Designing a small helical binder for a HicA family toxin

How can a small protein hold on to a surface that mixes positive charges, polar groups and oily side chains? Each must give up water when covered, so the binder has to offer something suitable in return. That is the problem posed by this type II toxin-antitoxin system HicA family toxin from a Deltaproteobacteria bacterium. All structures and binding effects described here come from computation, and none has been measured.

The target sequence is: MARLTTSHAEKIAAKLGITPEKGRKHERVYIRWAGKIIASYGLRRGSRELSHDYVVSQIFITIRQAMDLARCPTSRDEYFETLRMHGHIPRE

The starting binder, 68 residues long, is: QSLAGYDAEDAQDIFEDFKESYQLLKKQQAEGGAVSPKSLALLEKGYQDAMKALQAARQKAEEEEENQ

Predicted complex (target, then binder):
Amino acid sequence: MARLTTSHAEKIAAKLGITPEKGRKHERVYIRWAGKIIASYGLRRGSRELSHDYVVSQIFITIRQAMDLARCPTSRDEYFETLRMHGHIPRE
Amino acid sequence: QSLAGYDAEDAQDIFEDFKESYQLLKKQQAEGGAVSPKSLALLEKGYQDAMKALQAARQKAEEEEENQ
């Protein structure tokens, strides 16, 4: 079973060109489209192994799509097109 | 993806994470921004699922202490 790691969650932010921001407890990645926040997730870091599988629900994709975005084959533009096709961002 | 298997500390963090995501979109909706109803529904479900996972994790931790 595939699991999303902290490293994957960091690579997703990097692929999207986003610098995580300081939050209360954890850094947080804010995904914007047309100047509005459309999704966000926390980056949990610590001395123990932490699963970030919860992130996929917050950015509206499957675990496989998240892994593809983190690794290589899925671009930033493809991520946003997926969101548009599934009704998460408007068509202009 | 299932939220089962997190300990109480992690489940609390995840619950707060979903709550923040949901509240951010609700705030943008209140400010007149276009917000996908599908996105809100998925975050609301995730928020509810995270609450249930937190409650389950706390109950298991209490049961383990009482069984010592």
């Amino acid at each position: 079973m595939a699991r999303l790691t902290t490293s994957h969650a960091e690579k997703i932010a990097a692929k999207l060109g986003i610098t995580p921001e300081k939050g209360r407890k954890h850094e947080r990645v804010y995904i914007r489209w047309a100047g509005k926040i459309i999704a966000s997730y926390g980056l949990r870091r610590g001395s123990r192994e932490l699963s970030h599988d919860y992130v996929v629900s917050q950015i509206f994709i499957t675990i496989r799509q998240a892994m593809d975005l983190a690794r290589c084959p899925t671009s930033r533009d493809e991520y946003f097109e997926t969101l548009r096709m599934h009704g998460h961002i408007p068509r202009e | 993806q299932s939220l089962a298997g997190y300990d109480a500390e992690d489940a609390q963090d995840i619950f707060e994470d979903f709550k923040e995501s949901y509240q951010l979109l609700k705030k943008q909706q209140a400010e007149g921004g276009a917000v996908s109803p599908k996105s809100l529904a998925l975050l609301e479900k995730g928020y509810q699922d995270a609450m249930k996972a937190l409650q389950a994790a706390r109950q298991k931790a209490e049961e383990e202490e009482e069984n010592q």

The binder meets the target with two helices and the loop between them. Each mutant is made from the best design so far and compared with it. Substitutions always refer to the binder.

1. What does Glu20Asp do in the first helix? It is predicted to improve binding, and the mutant becomes the best design so far. Glu20 lies against the target's Arg28 and forms a salt bridge with it, whereas the shorter aspartate pairs with the target's Arg24. The binder's Asp17 already pairs with Arg28, so spreading the negative charge may help. The binder's Tyr6 also gains a hydrogen bond to the target's Ser51.

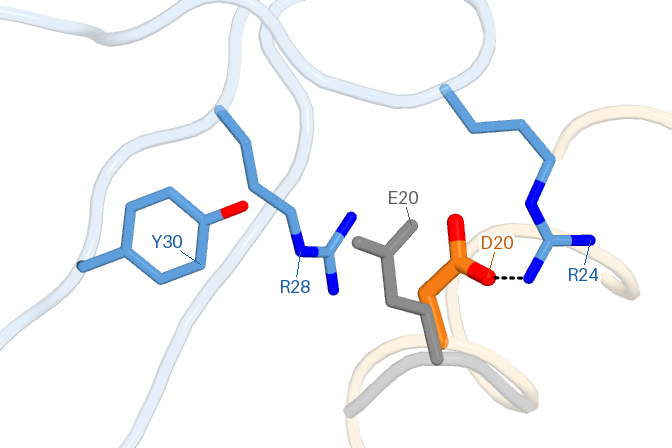
Glu20Asp is shown with target Arg24, Arg28 and Tyr30, with the old side chain gray, the new one orange and target residues blue. These views use one predicted model apiece and draw its polar contacts as dashes; a bond that most other predictions lack is treated as absent in the text.

2. How does Tyr6Phe, early in the first helix, compare? It is predicted to be tolerated, with no clear gain, and is not kept. Removing the hydroxyl ends the hydrogen bond to the target's Ser51, while the ring still rests against that residue. The bond apparently contributes little.

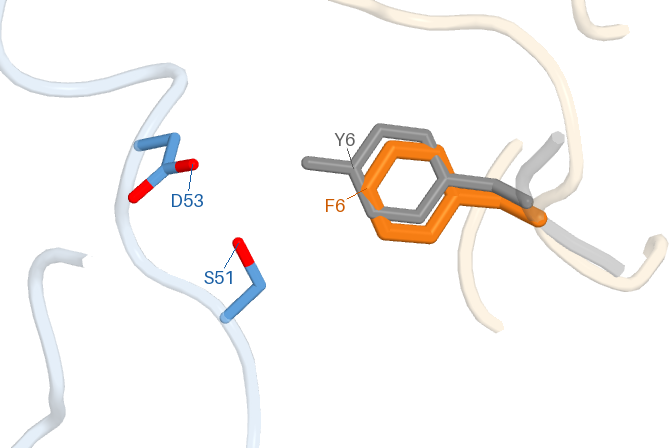
Tyr6Phe is shown with target Ser51 and Asp53.

3. What follows from Gln1Ala/Ile14Leu? This mutant is predicted to bind more weakly and is dropped. At the binder's tip, alanine loses glutamine's contact with the target's Asp53 and Val56. In the first helix, leucine touches the target's Tyr54 as isoleucine does. Either the lost contact or the altered branching could be responsible.

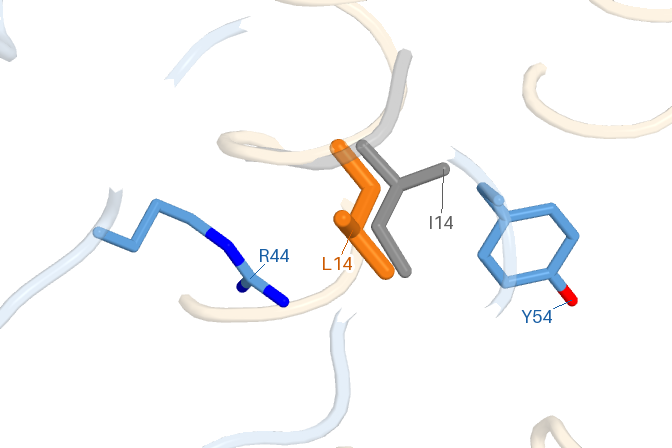
Ile14Leu is shown with target Arg44 and Tyr54.

4. What is the effect of Leu25Phe in the first helix? It is predicted to impair binding, so leucine stays. Leucine sits against the target's Ile37 and Ile38, while phenylalanine contacts Ile38 and Ala39 of that strand. The binder's Leu43 also loses touch with the target's Gln58, suggesting that the larger ring disturbs nearby packing.

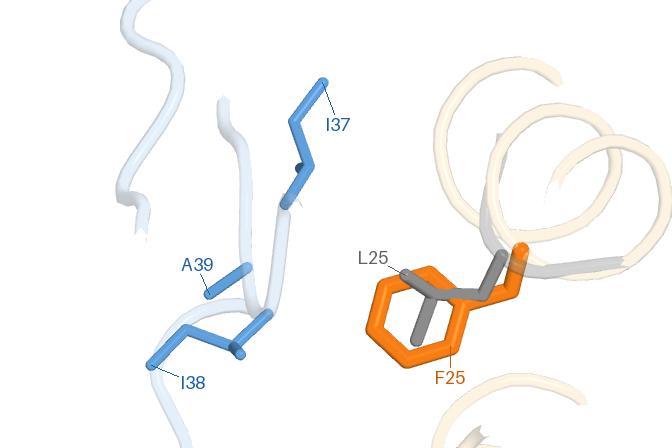
Leu25Phe is shown with target Ile37, Ile38 and Ala39.

5. How does the first helix respond to Asp13Pro/Phe18Glu? The pair is predicted to be severely damaging and is discarded. Proline gives up Asp13's salt bridges to the target's Lys25 and Arg44, and it tends to disrupt helices. Glutamate keeps Phe18's contact with the target's Gln58 but loses Tyr54 and Ser57. New salt bridges to the target's Arg48 evidently do not compensate, though the blame cannot be divided between the substitutions.

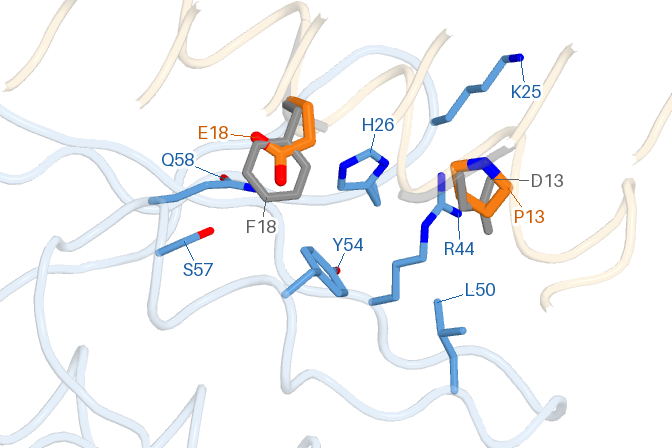
Asp13Pro/Phe18Glu is shown with target Lys25, Arg44, Tyr54, Ser57 and Gln58.

6. What happens with Glu16Lys, in the same helix? Binding is predicted to be much weaker, and glutamate is retained. A salt bridge to the target's Lys25 gives way to a positive charge close to its Arg24. The binder's Asp10 also loses its salt bridge to the target's Arg44. Repulsion from this basic loop is the likely cause.

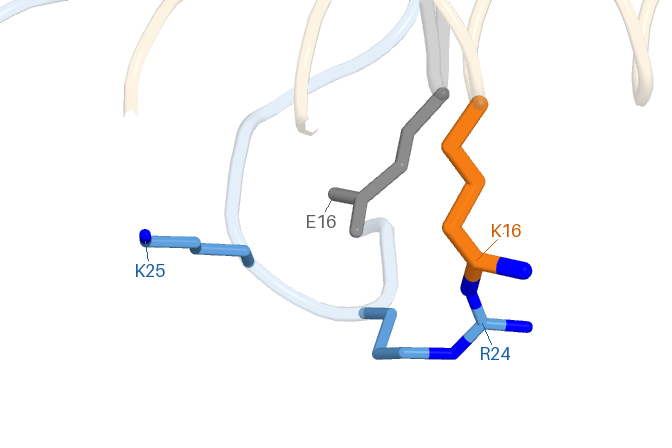
Glu16Lys is shown with target Arg24 and Lys25.

7. Where does Phe18Met/Leu24Phe, also in the first helix, leave the design? Predicted binding is about the same, and neither substitution is adopted. Methionine keeps contact with the target's Tyr54 and Gln58 but not Ser57. Phenylalanine at 24 keeps leucine's contact with the target's Tyr30 and adds Ile37. Both positions seem to accept another hydrophobic side chain, although opposing effects could cancel.

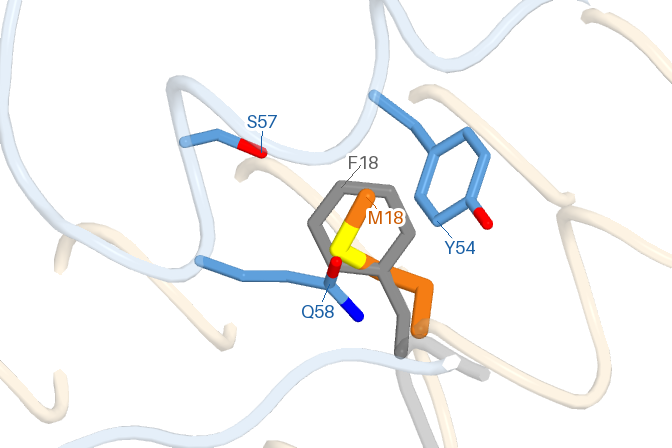
Phe18Met is shown with target Tyr54, Ser57 and Gln58.

8. What does Ser39Val do in the second helix? It is predicted to weaken binding and is set aside. Serine touches the target's Phe60 and hydrogen-bonds to its His88. Valine touches both but cannot make that bond, and the binder's Lys38 loses its contacts with the target's His86. A small polar group appears to suit this spot better.

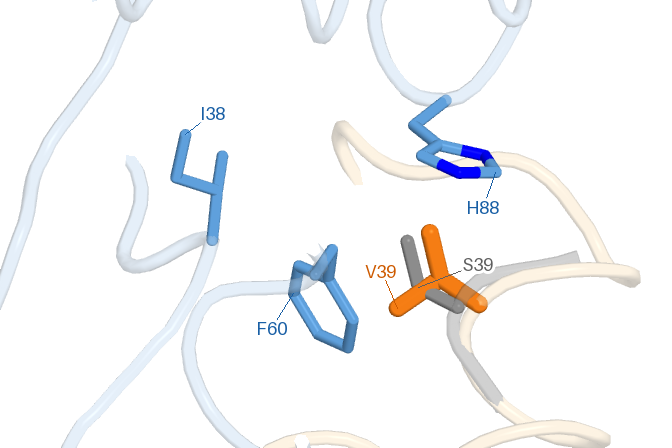
Ser39Val is shown with target Ile38, Phe60 and His88.

9. How does Tyr6Lys/Phe18Ile fare? It is predicted to be advantageous, and both substitutions enter the best design so far. Lysine makes no lasting contact where tyrosine met the target's Ser51. Isoleucine retains only Gln58 among Phe18's target partners, while the binder's Ser21 now also nestles against Gln58. A smaller side chain may let the helix settle, but the contacts do not clearly explain the gain, and neither substitution is tested alone.

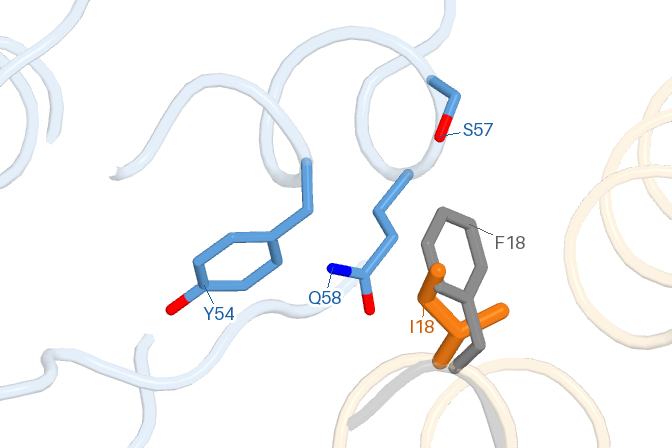
Phe18Ile is shown with target Tyr54, Ser57 and Gln58.

10. What comes of Asp17His/Leu43Gln, with one substitution in each helix? The mutant is predicted to bind more weakly and is not kept. Asp17 forms a salt bridge with the target's Arg28 and hydrogen-bonds to its Gln58 and Gly42 backbone. Histidine fills the space without these bonds. Gln43 stays against the target's Phe60 and adds a hydrogen bond to the Gln58 backbone. The lost aspartate network is a plausible cause, though glutamine may contribute.

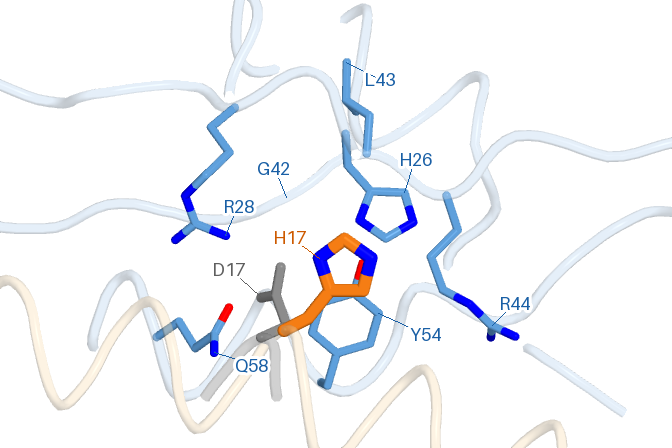
Asp17His is shown with target His26, Arg28, Gly42, Arg44, Tyr54 and Gln58.

11. What about Gln28Met, late in the first helix? It is predicted to leave binding essentially unchanged, so glutamine remains. Methionine still lies against the target's Ile37 but cannot hydrogen-bond to its backbone as glutamine does. Either the bond matters little, or new contact between the binder's Leu25 and the target's Phe60 offsets it.

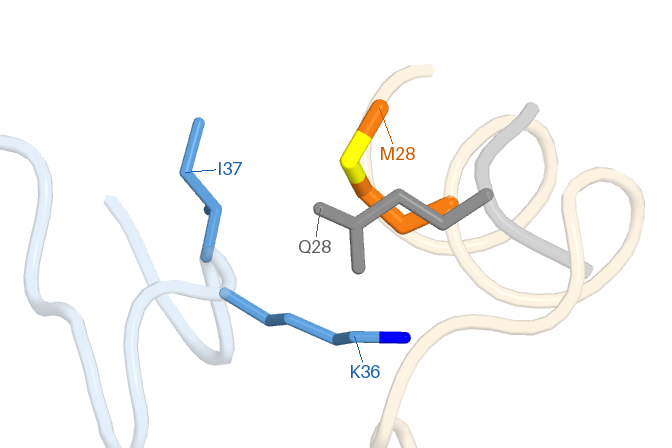
Gln28Met is shown with target Lys36 and Ile37.

12. What results from Ile18Thr? The substitution is predicted to impair binding and is dropped. Isoleucine rests on the target's Gln58, which the smaller, more polar threonine only grazes. The binder's Asp17 also loses its hydrogen bond to Gln58. Hydrophobic bulk at 18 may help support that neighboring bond.

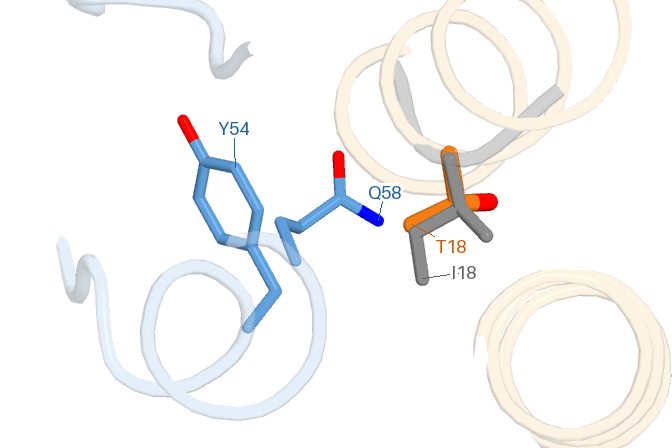
Ile18Thr is shown with target Tyr54 and Gln58.

13. How does Ser21Gln/Lys38Arg, spanning both helices, compare? Weaker binding is predicted, and neither substitution is kept. Ser21 hydrogen-bonds to the target's Arg28, Ser40 and Gln58, but glutamine reaches only Gln58. Arg38 bonds to the target's His86 while losing lysine's contact with His88. The binder shifts, breaking the salt bridges from its Asp10 and Asp13 to the target's Arg44 and Lys25, respectively. Crowding at 21 is possible, but unproven by this pair.

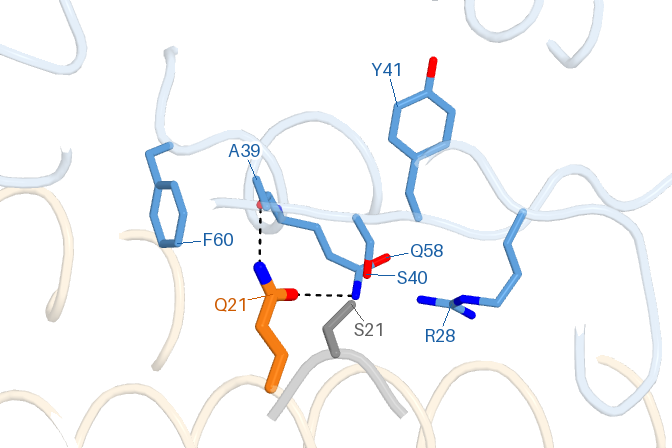
Ser21Gln is shown with target Arg28, Ser40 and Gln58.

14. What does Asp13Tyr/Glu16Tyr do to the first helix's interface? It is predicted to be damaging and is discarded. Asp13 pairs with the target's Lys25 and Arg44, and Glu16 at this stage pairs with its Arg24. Tyr13 instead lies against the target's Arg44, Leu50 and Tyr54, while Tyr16 finds no stable partner. Aromatic packing seems a poor exchange for complementary charge here.

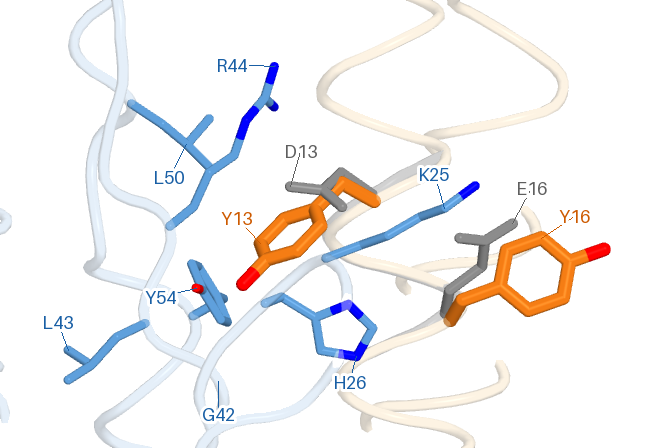
Asp13Tyr/Glu16Tyr is shown with target Lys25, His26, Arg44, Leu50 and Tyr54.

15. What is the outcome of Asp17Leu/Ile18Pro? The mutant is predicted to bind far more weakly and is abandoned. No reliable bound arrangement emerges, so its contacts cannot be described. Leucine lacks the carboxylate that engages the target's Arg28, and proline may bend the helix beside the target's Gln58. Either could unsettle the interface.

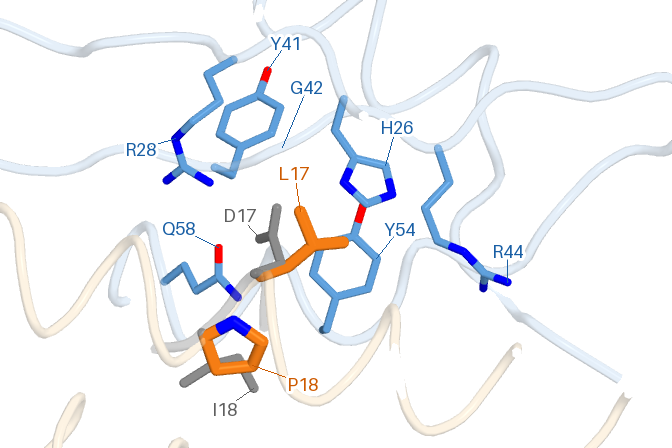
Asp17Leu/Ile18Pro is shown with target Arg28, Gly42, Tyr54 and Gln58.

16. What happens with Ser36Gln/Lys38Val, in the loop and second helix? The pair is predicted to impair binding severely and is not carried forward. Ser36 bonds to the target's Gly87 backbone, Lys38 bonds to its His86 backbone, and both touch its His88. Their replacements contact only His86. The binder shifts and its distant Glu16 loses the salt bridge to the target's Arg24, suggesting that this region helps position the whole interface.

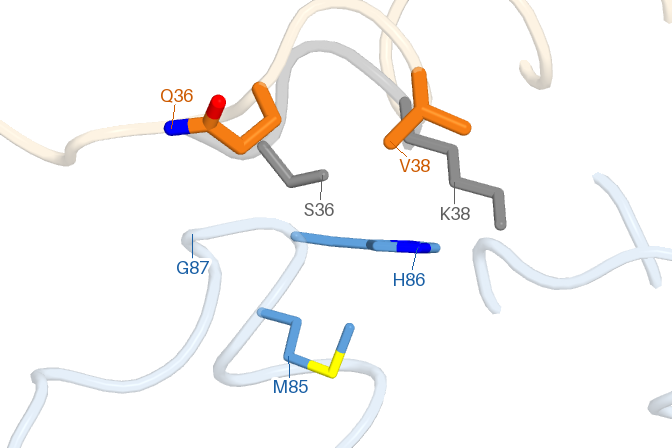
Ser36Gln/Lys38Val is shown with target Met85, His86 and Gly87, with the old binder overlaid on the new pose.

17. How does Leu24Gln fare in the first helix? It is predicted to be very damaging, so leucine stays. Leucine contacts the target's Tyr30 and Ile37, but glutamine keeps only Ile37. The binder's Asp17 also loses a backbone hydrogen bond involving the target's Arg28. Since phenylalanine at 24 is tolerated in mutant 7, this patch probably needs hydrophobic cover.

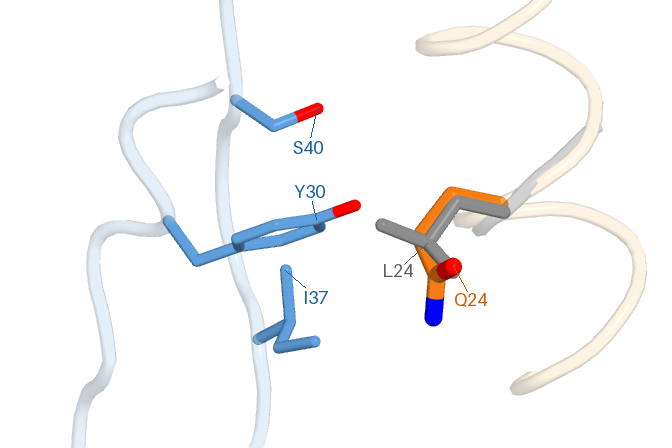
Leu24Gln is shown with target Tyr30, Ile37 and Ser40.

18. What follows from Gly33Glu/Leu42Asp, in the loop and second helix? This mutant is predicted to bind more tightly and becomes the best design so far. Glutamate, like glycine, only brushes the target's Lys36, and aspartate touches the target's Phe60 as leucine does. The binder's Lys38 even loses its bond to the target's His86 backbone. The contacts do not explain the gain, though extra negative charge may suit this basic target.

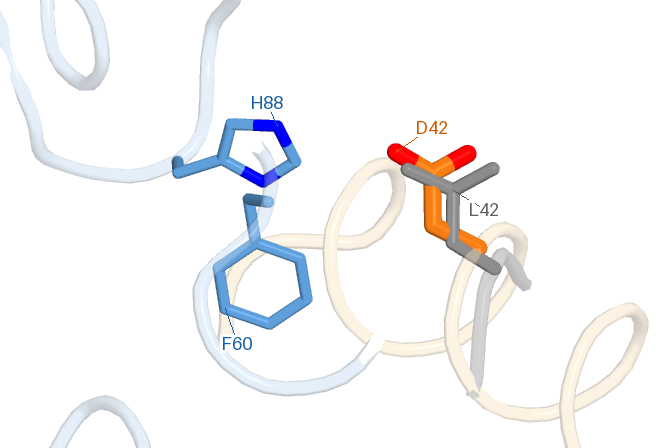
Leu42Asp is shown with target Phe60 and His88.

19. What is the effect of Asp17Leu/Leu43Phe? Much weaker binding is predicted, and the pair is rejected. Leu17 lies against the target's His26, Gly42, Arg44 and Tyr54 but makes none of aspartate's polar bonds. Phe43 keeps leucine's contacts with the target's Gln58 and Phe60. Every mutant lacking Asp17 fares worse, which points to that loss, although each carries another substitution.

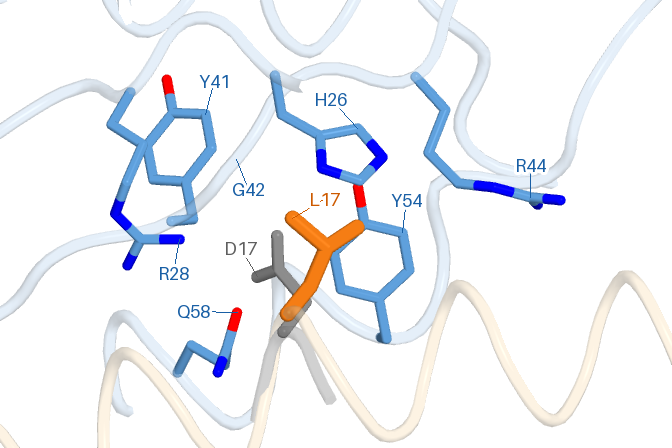
Asp17Leu is shown with target His26, Arg28, Gly42, Arg44, Tyr54 and Gln58.

The best design overall is mutant 18, which carries Tyr6Lys/Phe18Ile/Glu20Asp/Gly33Glu/Leu42Asp. It is predicted to bind far more tightly than the starting design, with a confidently modelled interface.

Its sequence is: QSLAGKDAEDAQDIFEDIKDSYQLLKKQQAEGEAVSPKSLADLEKGYQDAMKALQAARQKAEEEEENQ

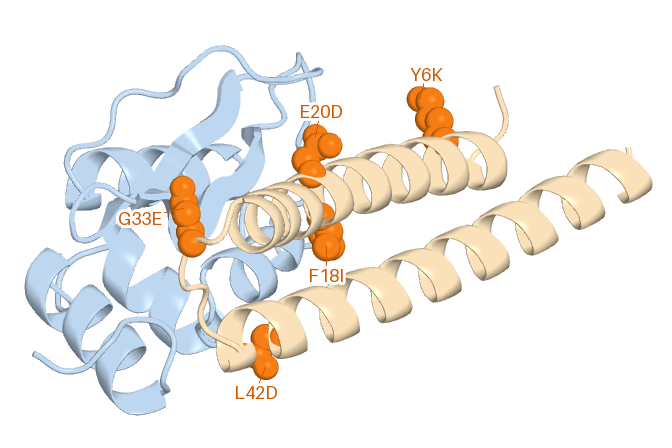
The final complex is shown with the target pale blue, the binder pale orange and side chains that differ from the start as orange spheres.

What does this target want from a binder? The predictions favor an acidic face on the first helix, with Asp10, Asp13, Glu16 and Asp20 meeting the target's Arg24, Lys25 and Arg44. At the center, they favor the binder's Asp17 and small Ser21, whose polar bonds engage the target's Arg28, Ser40, Gly42 and Gln58. Beside these, they favor hydrophobic side chains: isoleucine at 18 against the target's Gln58, and leucine at 24 over its Tyr30 and Ile37. In the loop and second helix, they favor keeping Ser36, Lys38 and Ser39 near the target's His88, with Leu43 against its Phe60. Binder positions 6, 28 and 42 appear more permissive.

The predictions argue against positive charge at binder position 16, glutamine at 24, threonine at 18, phenylalanine at 25 and valine at 39. With less certainty, because the substitutions come in pairs, they also disfavor proline in the first helix and trading Asp13, Asp17 or Ser21 for bulkier side chains.